# Substitutions in an antibody Fv against a KfrA helical surface

Burying hydrophobic side chains favors association, but burying a charge without a partner is costly. The helical site on this target, a KfrA N-terminal DNA-binding domain-containing protein from Sphingomonas, posed both problems, mixing leucine, alanine and tyrosine with arginine, lysine and glutamate. Nothing was tested at the bench: all structures and effects on binding were computed.

Target sequence: MTDGTTSPQVSPQPTTSPPPSNHRPSTIERAYQLARSGSCGSVDDVRRSLVAEGHDSVLAHLSGPTIRRALAALCKSAVETR

Starting Fv: VH: QVQLVQSGAEVKKPGSSVKVSCKASGGSLRFQFVSWVRQAPGQGLEWMGWIFLFLGTANYAQKFQGRVIITADESSNTAYMELNSLKSEDTAVYYCAKMGVDDYSSDSDIDLLINAIWGQGTMVTVSS VL: DIVLTQTPLSLPVSLGDQASISCRSSQSLLDSDGDNYLHWYLQKPGQSPKLLIYKASNRASGVPDRFSGSGSGTDFTLKISRVEAEDLGVYFCSQQLEPLHTTFGAGTKLELK

Folding the sequences together gives this model.
């Protein structure tokens, strides 16, 4: 019974990991995540981390005064609550 | 074109809690800050705190720290403010206001961190 | 905390008058970006506040050009060149020098004589 019931299993060896789910954040989403994390004390820290993570056109994404003030506020809030 | 619609008026007893909702239509609050501001009858405006909906990150004015809880449900485009241990001096109209952050598709300064769009207000009356 | 002091607290006018409302801040509201983070709101009776002027001198969308804001640092002024009936209500200045931290002046009630 145990050995005599082999079904042929076409079990392809996985050559890659399962694809990650589509949870990779956009540059803007990642900027906000970094600002909230408490690991960035300033907008420049966020910008440097985005560049290090391989995001493109980071300076353009973060050039507006509105997003810069929002990121700065999130960085400050995160540091104050650590 | 964003509109903020708040939950209806409430009458509460001292010591109880109230939770006011603020739902947006005509635009997403996902990358937006929503602030809460109250106004006692015949009085000025008093800022209570804000929430950033995408991350659920909230910050509170010192006066309300420990009594106010600001939350959000990004999927329903709704922010909430809960005030606990109510006293008669908490009788006020409670407003939500959108503080826009450009999602980087526009350079408009008017969408900024300014309380530009306000809900209609929710009267909360605290009486014995 | 930044304190905003509005004067006058009550401003009786006749229709067609020029009106002037002052807001003084306990600290400079001029940010390092060169902007003054002082805003003006009008609250008409029974309504929520509406933004009139942002960053000291910029009119919000749909605000008539009879409204103008001026000033820098600690002293700011809202002027209405010719008061109309729809302008009656309470005017608040508000500051936001530190992003997302808002305080408000006590308000100035613009009312008919």
């Amino acid at each position: 019974m145990t050995d005599g019931t082999t079904s042929p299993q076409v079990s392809p060896q996985p050559t890659t990991s399962p694809p990650p789910s589509n949870h990779r954040p956009s540059t803007i989403e990642r900027a906000y995540q970094l600002a909230r994390s408490g690991s960035c004390g300033s907008v420049d820290d966020v910008r440097r981390s985005l560049v290090a993570e391989g995001h493109d056109s980071v300076l353009a994404h973060l050039s507006g005064p509105t997003i810069r003030r929002a990121l700065a506020a999130l960085c400050k809030s995160a540091v104050e609550t650590r | 074109q964003v509109q903020l619609v708040q939950s209806g008026a409430e009458v509460k007893k001292p010591g109880s809690s109230v939770k006011v909702s603020c739902k947006a239509s005509g635009g997403s609050l996902r990358f937006q800050f929503v602030s809460w501001v109250r106004q006692a009858p015949g009085q000025g405006l008093e800022w209570m705190g804000w929430i950033f909906l995408f991350l659920g990150t909230a910050n509170y004015a010192q006066k309300f720290q420990g009594r106010v809880i600001i939350t959000a449900d990004e999927s329903s485009n709704t922010a909430y403010m809960e005030l606990n241990s109510l006293k008669s001096e908490d009788t006020a109209v409670y407003y939500c206001a959108k503080m826009g952050v450009d999602d980087y598709s526009s350079d408009s300064d008017i969408d900024l961190l300014i309380n530009a769009i306000w809900g209609q207000g929710t009267m909360v009356t605290v009486s014995s | 905390d930044i304190v905003l002091t509005q004067t006058p607290l009550s401003l009786p006018v006749s229709l067609g008058d020029q009106a002037s409302i002052s807001c003084r801040s306990s600290q400079s509201l001029l940010d390092s970006d060169g902007d003054n983070y002082l805003h003006w709101y009008l609250q008409k009776p029974g309504q929520s506040p509406k933004l009139l002027i942002y960053k000291a001198s910029n009119r919000a969308s749909g605000v008539p050009d009879r409204f103008s804001g001026s000033g820098s640092g600690t002293d700011f002024t809202l002027k209405i060149s010719r008061v109309e009936a729809e302008d009656l209500g309470v005017y608040f200045c508000s500051q936001q020098l530190e992003p997302l931290h808002t305080t408000f002046g006590a308000g100035t009630k613009l009312e008919l004589k």

Numbering runs sequentially along each chain. Binder residues are marked heavy or light, and the parent is the best design at each point.

Initially, heavy CDR-H1 and CDR-H2 laid aromatic rings against target Y32 and L74, and heavy R30 paired with target E29. The light chain faced target R69, A73 and K76.

## Heavy F52V/N59L/G100N

Heavy F52V/N59L/G100N ranked worse than the starting design. In CDR-H2, heavy F52 had spanned target Y32 and L74, whereas valine reached only Y32. Heavy L59 and N100 merely grazed the target. The shorter reach at position 52 may have mattered, though it was not tested alone.

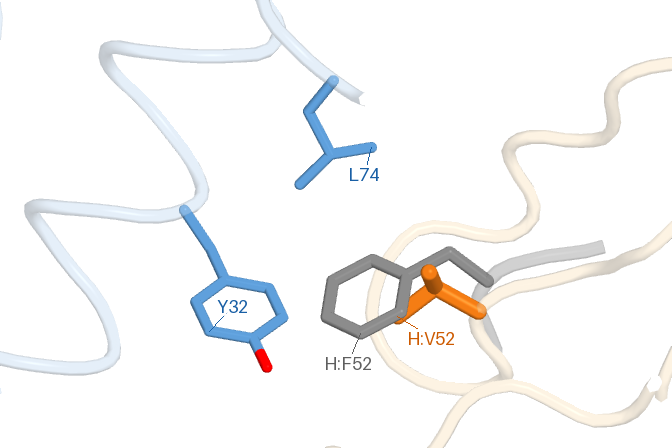
Heavy F52V beside target Y32 and L74, with the old side chain gray, the new one orange and target residues blue. Only one of the repeated predictions is pictured each time, with dashes for its possible hydrogen bonds; a bond that most other predictions lack is treated as absent in the text.

## Heavy L55Y and light Y37W

Heavy L55Y with light Y37W was predicted to be strongly deleterious, and gave no reliable pose. Heavy L55 had rested against target Y32, Q33 and R36, and light Y37, in CDR-L1, against target R69. Either larger replacement might have crowded the interface.

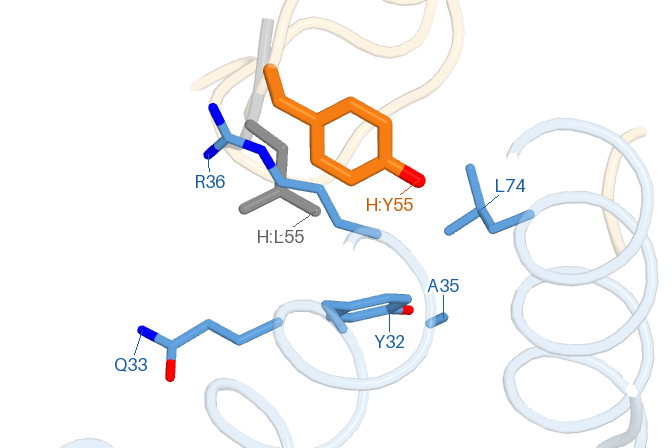
Heavy L55Y with target Y32, Q33, A35, R36 and L74.

## Heavy V101E

Heavy V101E was predicted to be neutral. Neither side chain at this CDR-H3 position made lasting contact with the target, so the added charge apparently found no partner. The parent stayed.

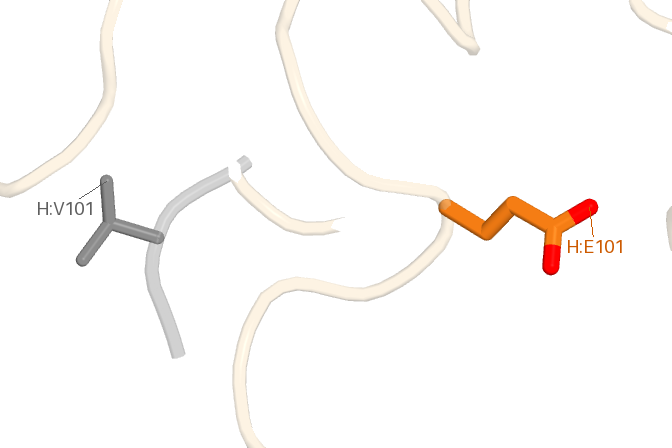
Heavy V101E, with the old binder overlaid on the new pose and no target residue near enough to draw.

## Light Q96D

Light Q96D ranked better and became the parent. This CDR-L3 residue kept its backbone hydrogen bond with target R69 and added a salt bridge to it. The pose shifted and heavy L113 left that arginine, but the charge pairing apparently outweighed the lost packing.

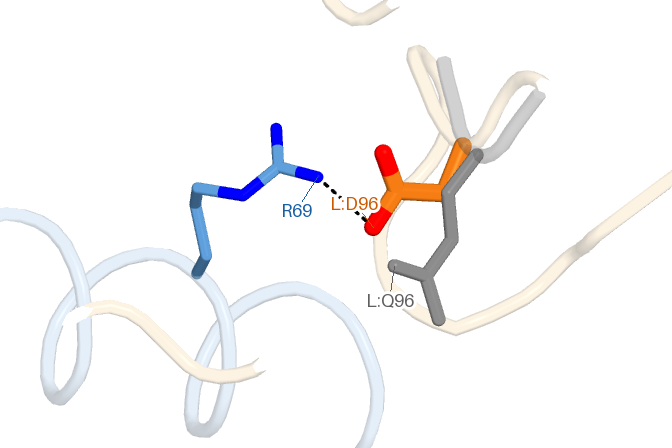
Light Q96D beside target R69.

## Heavy L55V/D111L

Heavy L55V/D111L was expected to be a stronger binder, and both substitutions were carried forward. In a shifted pose, heavy V55 still packed against target Y32 and R36, gave up Q33 and gained a backbone hydrogen bond with R36. Heavy 111, in CDR-H3, lost its faint contact with target P65 and T66. The compact valine may have let CDR-H2 settle closer, but neither substitution was isolated.

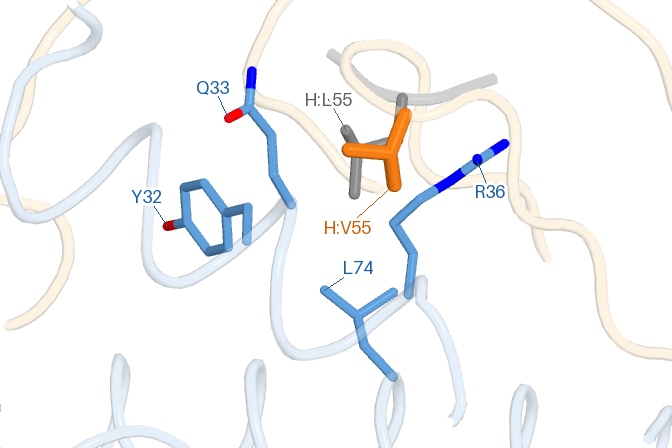
Heavy L55V among target Y32, Q33, R36 and L74.

## Light D96N

Light D96N ranked far worse. Asparagine, nearly the same shape as aspartate but uncharged, preserved the backbone hydrogen bond with target R69 and lost the salt bridge. Together with the earlier glutamine, this pointed to negative charge as the useful property here.

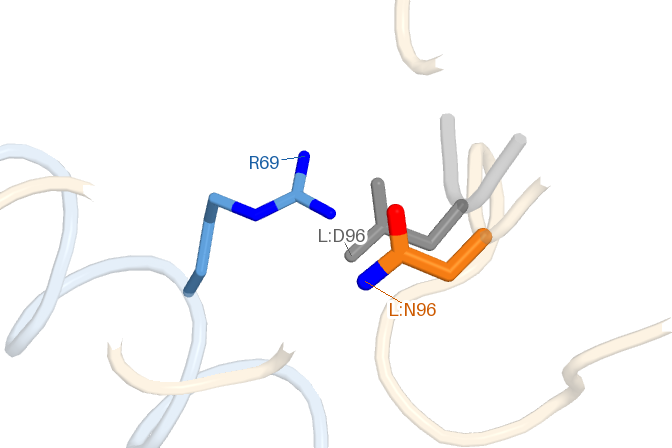
Light D96N beside target R69.

## Heavy V55F and light Y37I/L97S

With heavy V55F and light Y37I/L97S, the variant was expected to be a much weaker binder. It could not be placed with confidence. In the parent, heavy V55 sat against target Y32 and R36, while light Y37 and L97 both engaged target R69. Disturbing either patch could have been responsible.

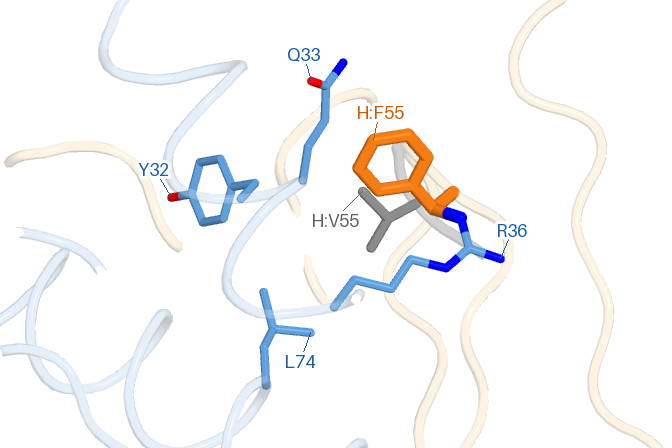
Heavy V55F with target Y32, Q33, R36 and L74.

## Heavy L111D and light L100I/H101R

Heavy L111D with light L100I/H101R was predicted to be beneficial and became the parent, restoring the original heavy D111. In CDR-L3, light L100 had only brushed target A73, whereas isoleucine packed against both R69 and A73. Light D31 and D33 gained salt bridges to target R68, and light P99 reached target K76. Heavy 111 and light 101 had no stable contacts before or after. The branched isoleucine plausibly fitted better, although indirect effects of the other substitutions remained possible.

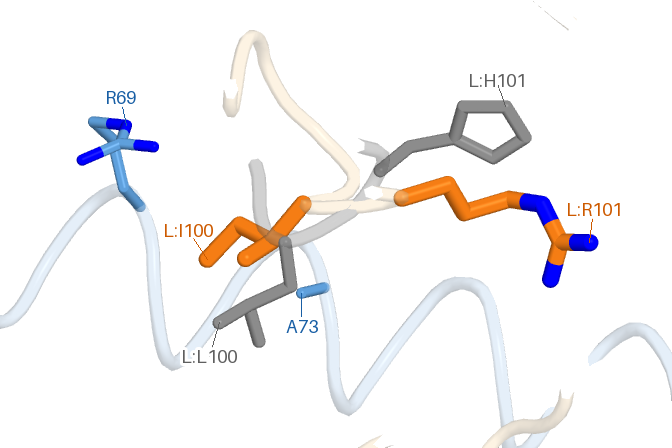
Light L100I/H101R with target R69 and A73.

## Heavy R30K/F52L

Heavy R30K/F52L ranked far below the parent. Lysine in CDR-H1 preserved the salt bridge to target E29. Heavy L52 touched target A70 and L74 but no longer Y32, and heavy W50 lost target L74. With the charge pair intact, the missing ring seemed the likelier cause.

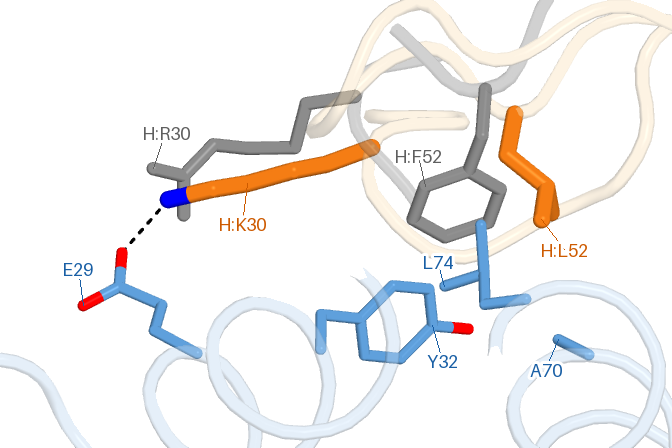
Heavy R30K/F52L with target E29, Y32, A70 and L74.

## Heavy V55L and light A60F/L97S

Heavy V55L with light A60F/L97S was predicted to be highly deleterious. By now heavy V55 reached target Y32, Q33, R36 and L74; leucine lost only L74 and kept the backbone hydrogen bond. Light 60, in CDR-L2, stayed off the interface, and light 97 still skimmed target R69. These modest changes did not explain so large a drop.

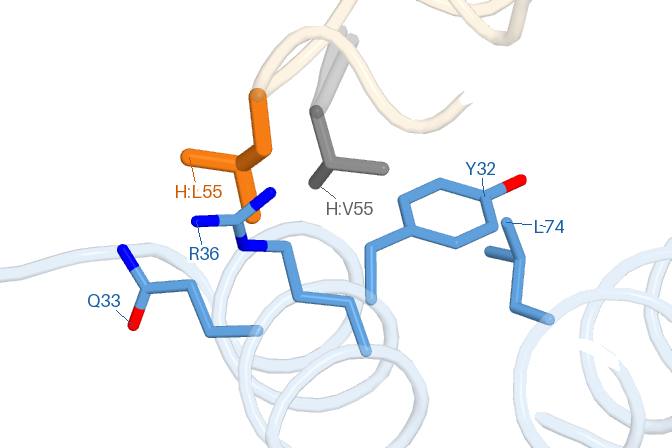
Heavy V55L among target Y32, Q33, R36 and L74.

## Heavy F31Y/F54H

Heavy F31Y/F54H was expected to be a far weaker binder, with no dependable pose. Both phenylalanines had covered target E29 and Y32, and heavy F31 also reached I28. A hydroxyl or an imidazole may have been costly to bury there.

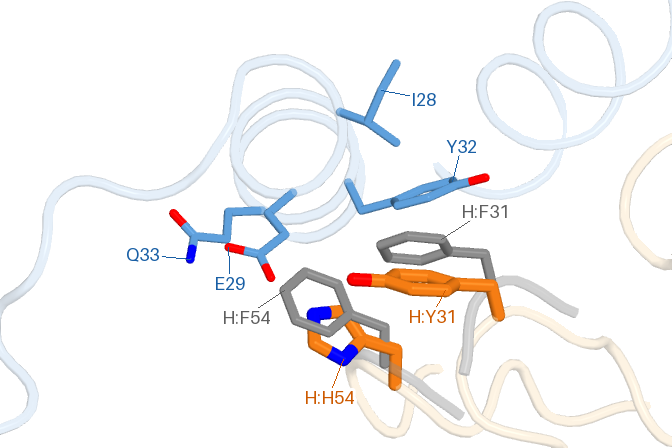
Heavy F31Y/F54H with target I28, E29, Y32 and Q33.

## Heavy F52L and light E98K

Combining heavy F52L with light E98K ranked far worse and left the pose uncertain. In the parent, light E98 in CDR-L3 paired with target R68 and packed against A72. Lysine could have repelled that arginine, while leucine removed the ring spanning target Y32 and L74.

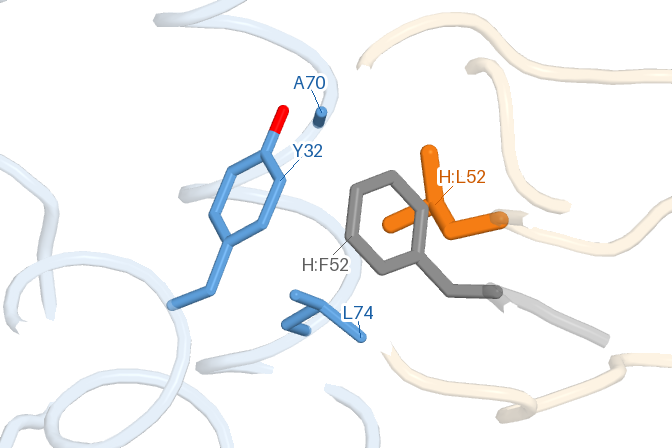
Heavy F52L with target Y32, A70 and L74.

## Heavy F52L/T57S

Heavy F52L/T57S was predicted to be strongly deleterious. The pose shifted, and this time heavy L52 kept only target Y32. Heavy 57, also in CDR-H2, lost target L74, as did heavy W50. The smaller side chains seemingly left that leucine poorly covered.

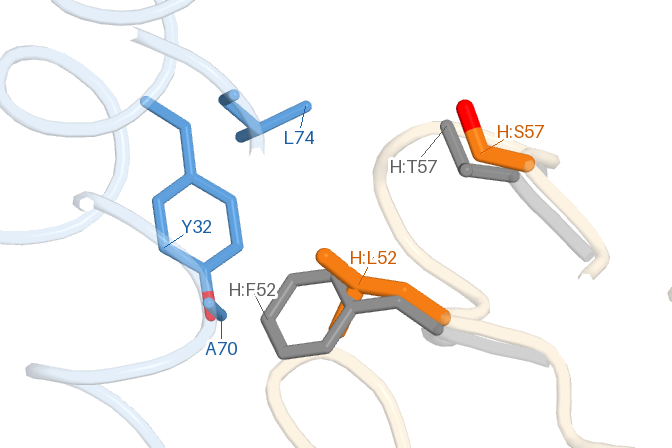
Heavy F52L/T57S with target Y32, A70 and L74, the old binder overlaid on the new pose.

## Heavy S105L and light E98Q

For heavy S105L with light E98Q, the expectation was a much weaker binder. Heavy 105, in CDR-H3, made no lasting contact either way. Light Q98 lost the salt bridge to target R68, as did light D31 and D33, suggesting that the glutamate helped hold an acidic cluster against this arginine.

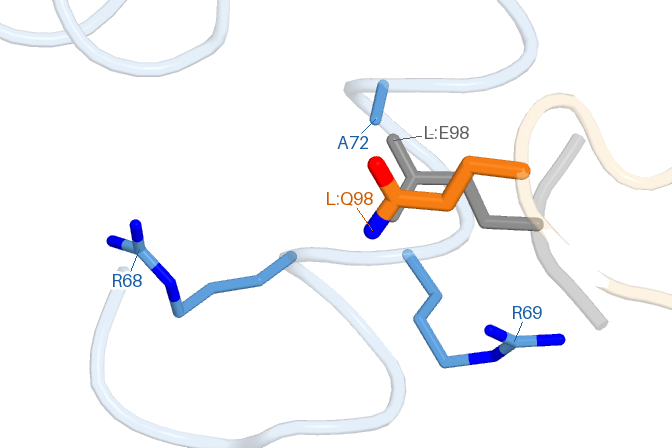
Light E98Q with target R68, R69 and A72.

## Heavy V55W/N59T/D103L

Heavy V55W/N59T/D103L ranked far worse, and no trustworthy pose emerged. Heavy N59 had grazed target S77, and heavy D103 in CDR-H3 had packed against target T66. Tryptophan may have overfilled the valine's site, consistent with the other aromatics at heavy 55, though each came with other substitutions.

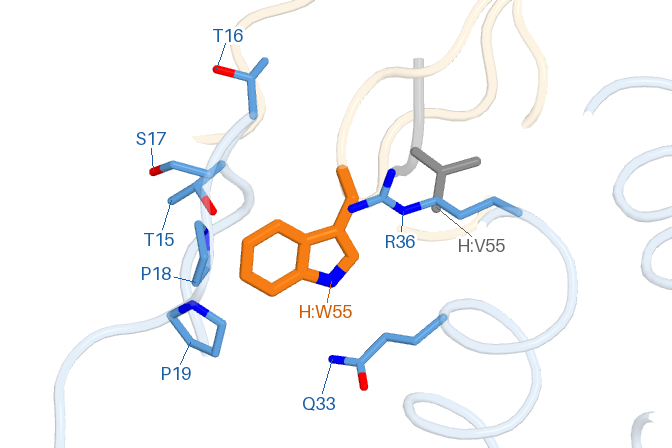
Heavy V55W with target Q33, R36 and the stretch from T15 to P19.

## Heavy T57S/I110Q

Heavy T57S/I110Q was predicted to be deleterious. Lacking threonine's methyl group, heavy S57 only brushed target L74, R36 and S77, while heavy 110 in CDR-H3 lost its slight contact with target I28. The pose shifted, heavy V55 left target L74, and light D31 and D33 left target R68. Looser packing may therefore have disturbed both patches.

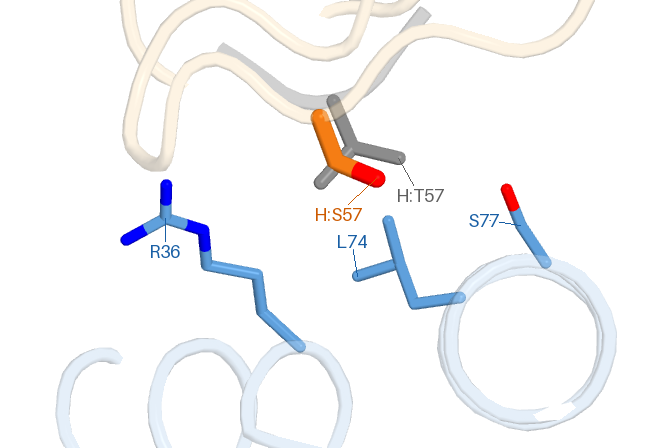
Heavy T57S with target R36, L74 and S77.

## The final design

The best design carried heavy L55V and light Q96D/L100I/H101R. It ranked far better than the start, with a confidently predicted interface.

Final Fv: VH: QVQLVQSGAEVKKPGSSVKVSCKASGGSLRFQFVSWVRQAPGQGLEWMGWIFLFVGTANYAQKFQGRVIITADESSNTAYMELNSLKSEDTAVYYCAKMGVDDYSSDSDIDLLINAIWGQGTMVTVSS VL: DIVLTQTPLSLPVSLGDQASISCRSSQSLLDSDGDNYLHWYLQKPGQSPKLLIYKASNRASGVPDRFSGSGSGTDFTLKISRVEAEDLGVYFCSQDLEPIRTTFGAGTKLELK

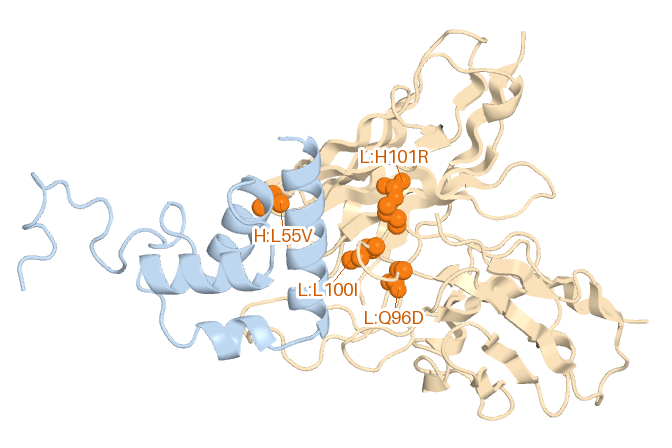
The final complex, with the target pale blue, the binder pale orange and side chains differing from the start as orange spheres.

## What this target wants from a binder

The predictions favored acidic side chains facing the target's R68 and R69. The clearest case was aspartate at light 96, paired with R69. Light D31, D33 and E98 surrounded R68, while light Y37 and I100 packed against R69.

Around target Y32 and L74, they favored close, largely hydrophobic packing: phenylalanine at heavy 31, 52 and 54, tryptophan at heavy 50, and compact, branched valine and threonine at heavy 55 and 57. Heavy R30 complemented target E29. These preferences were less certain, because they rested on combined substitutions or on contacts alone.

The predictions argued against removing the negative charge at light 96 or 98, shrinking heavy 52 or 57, enlarging heavy 55, or making the rings at heavy 31 and 54 more polar.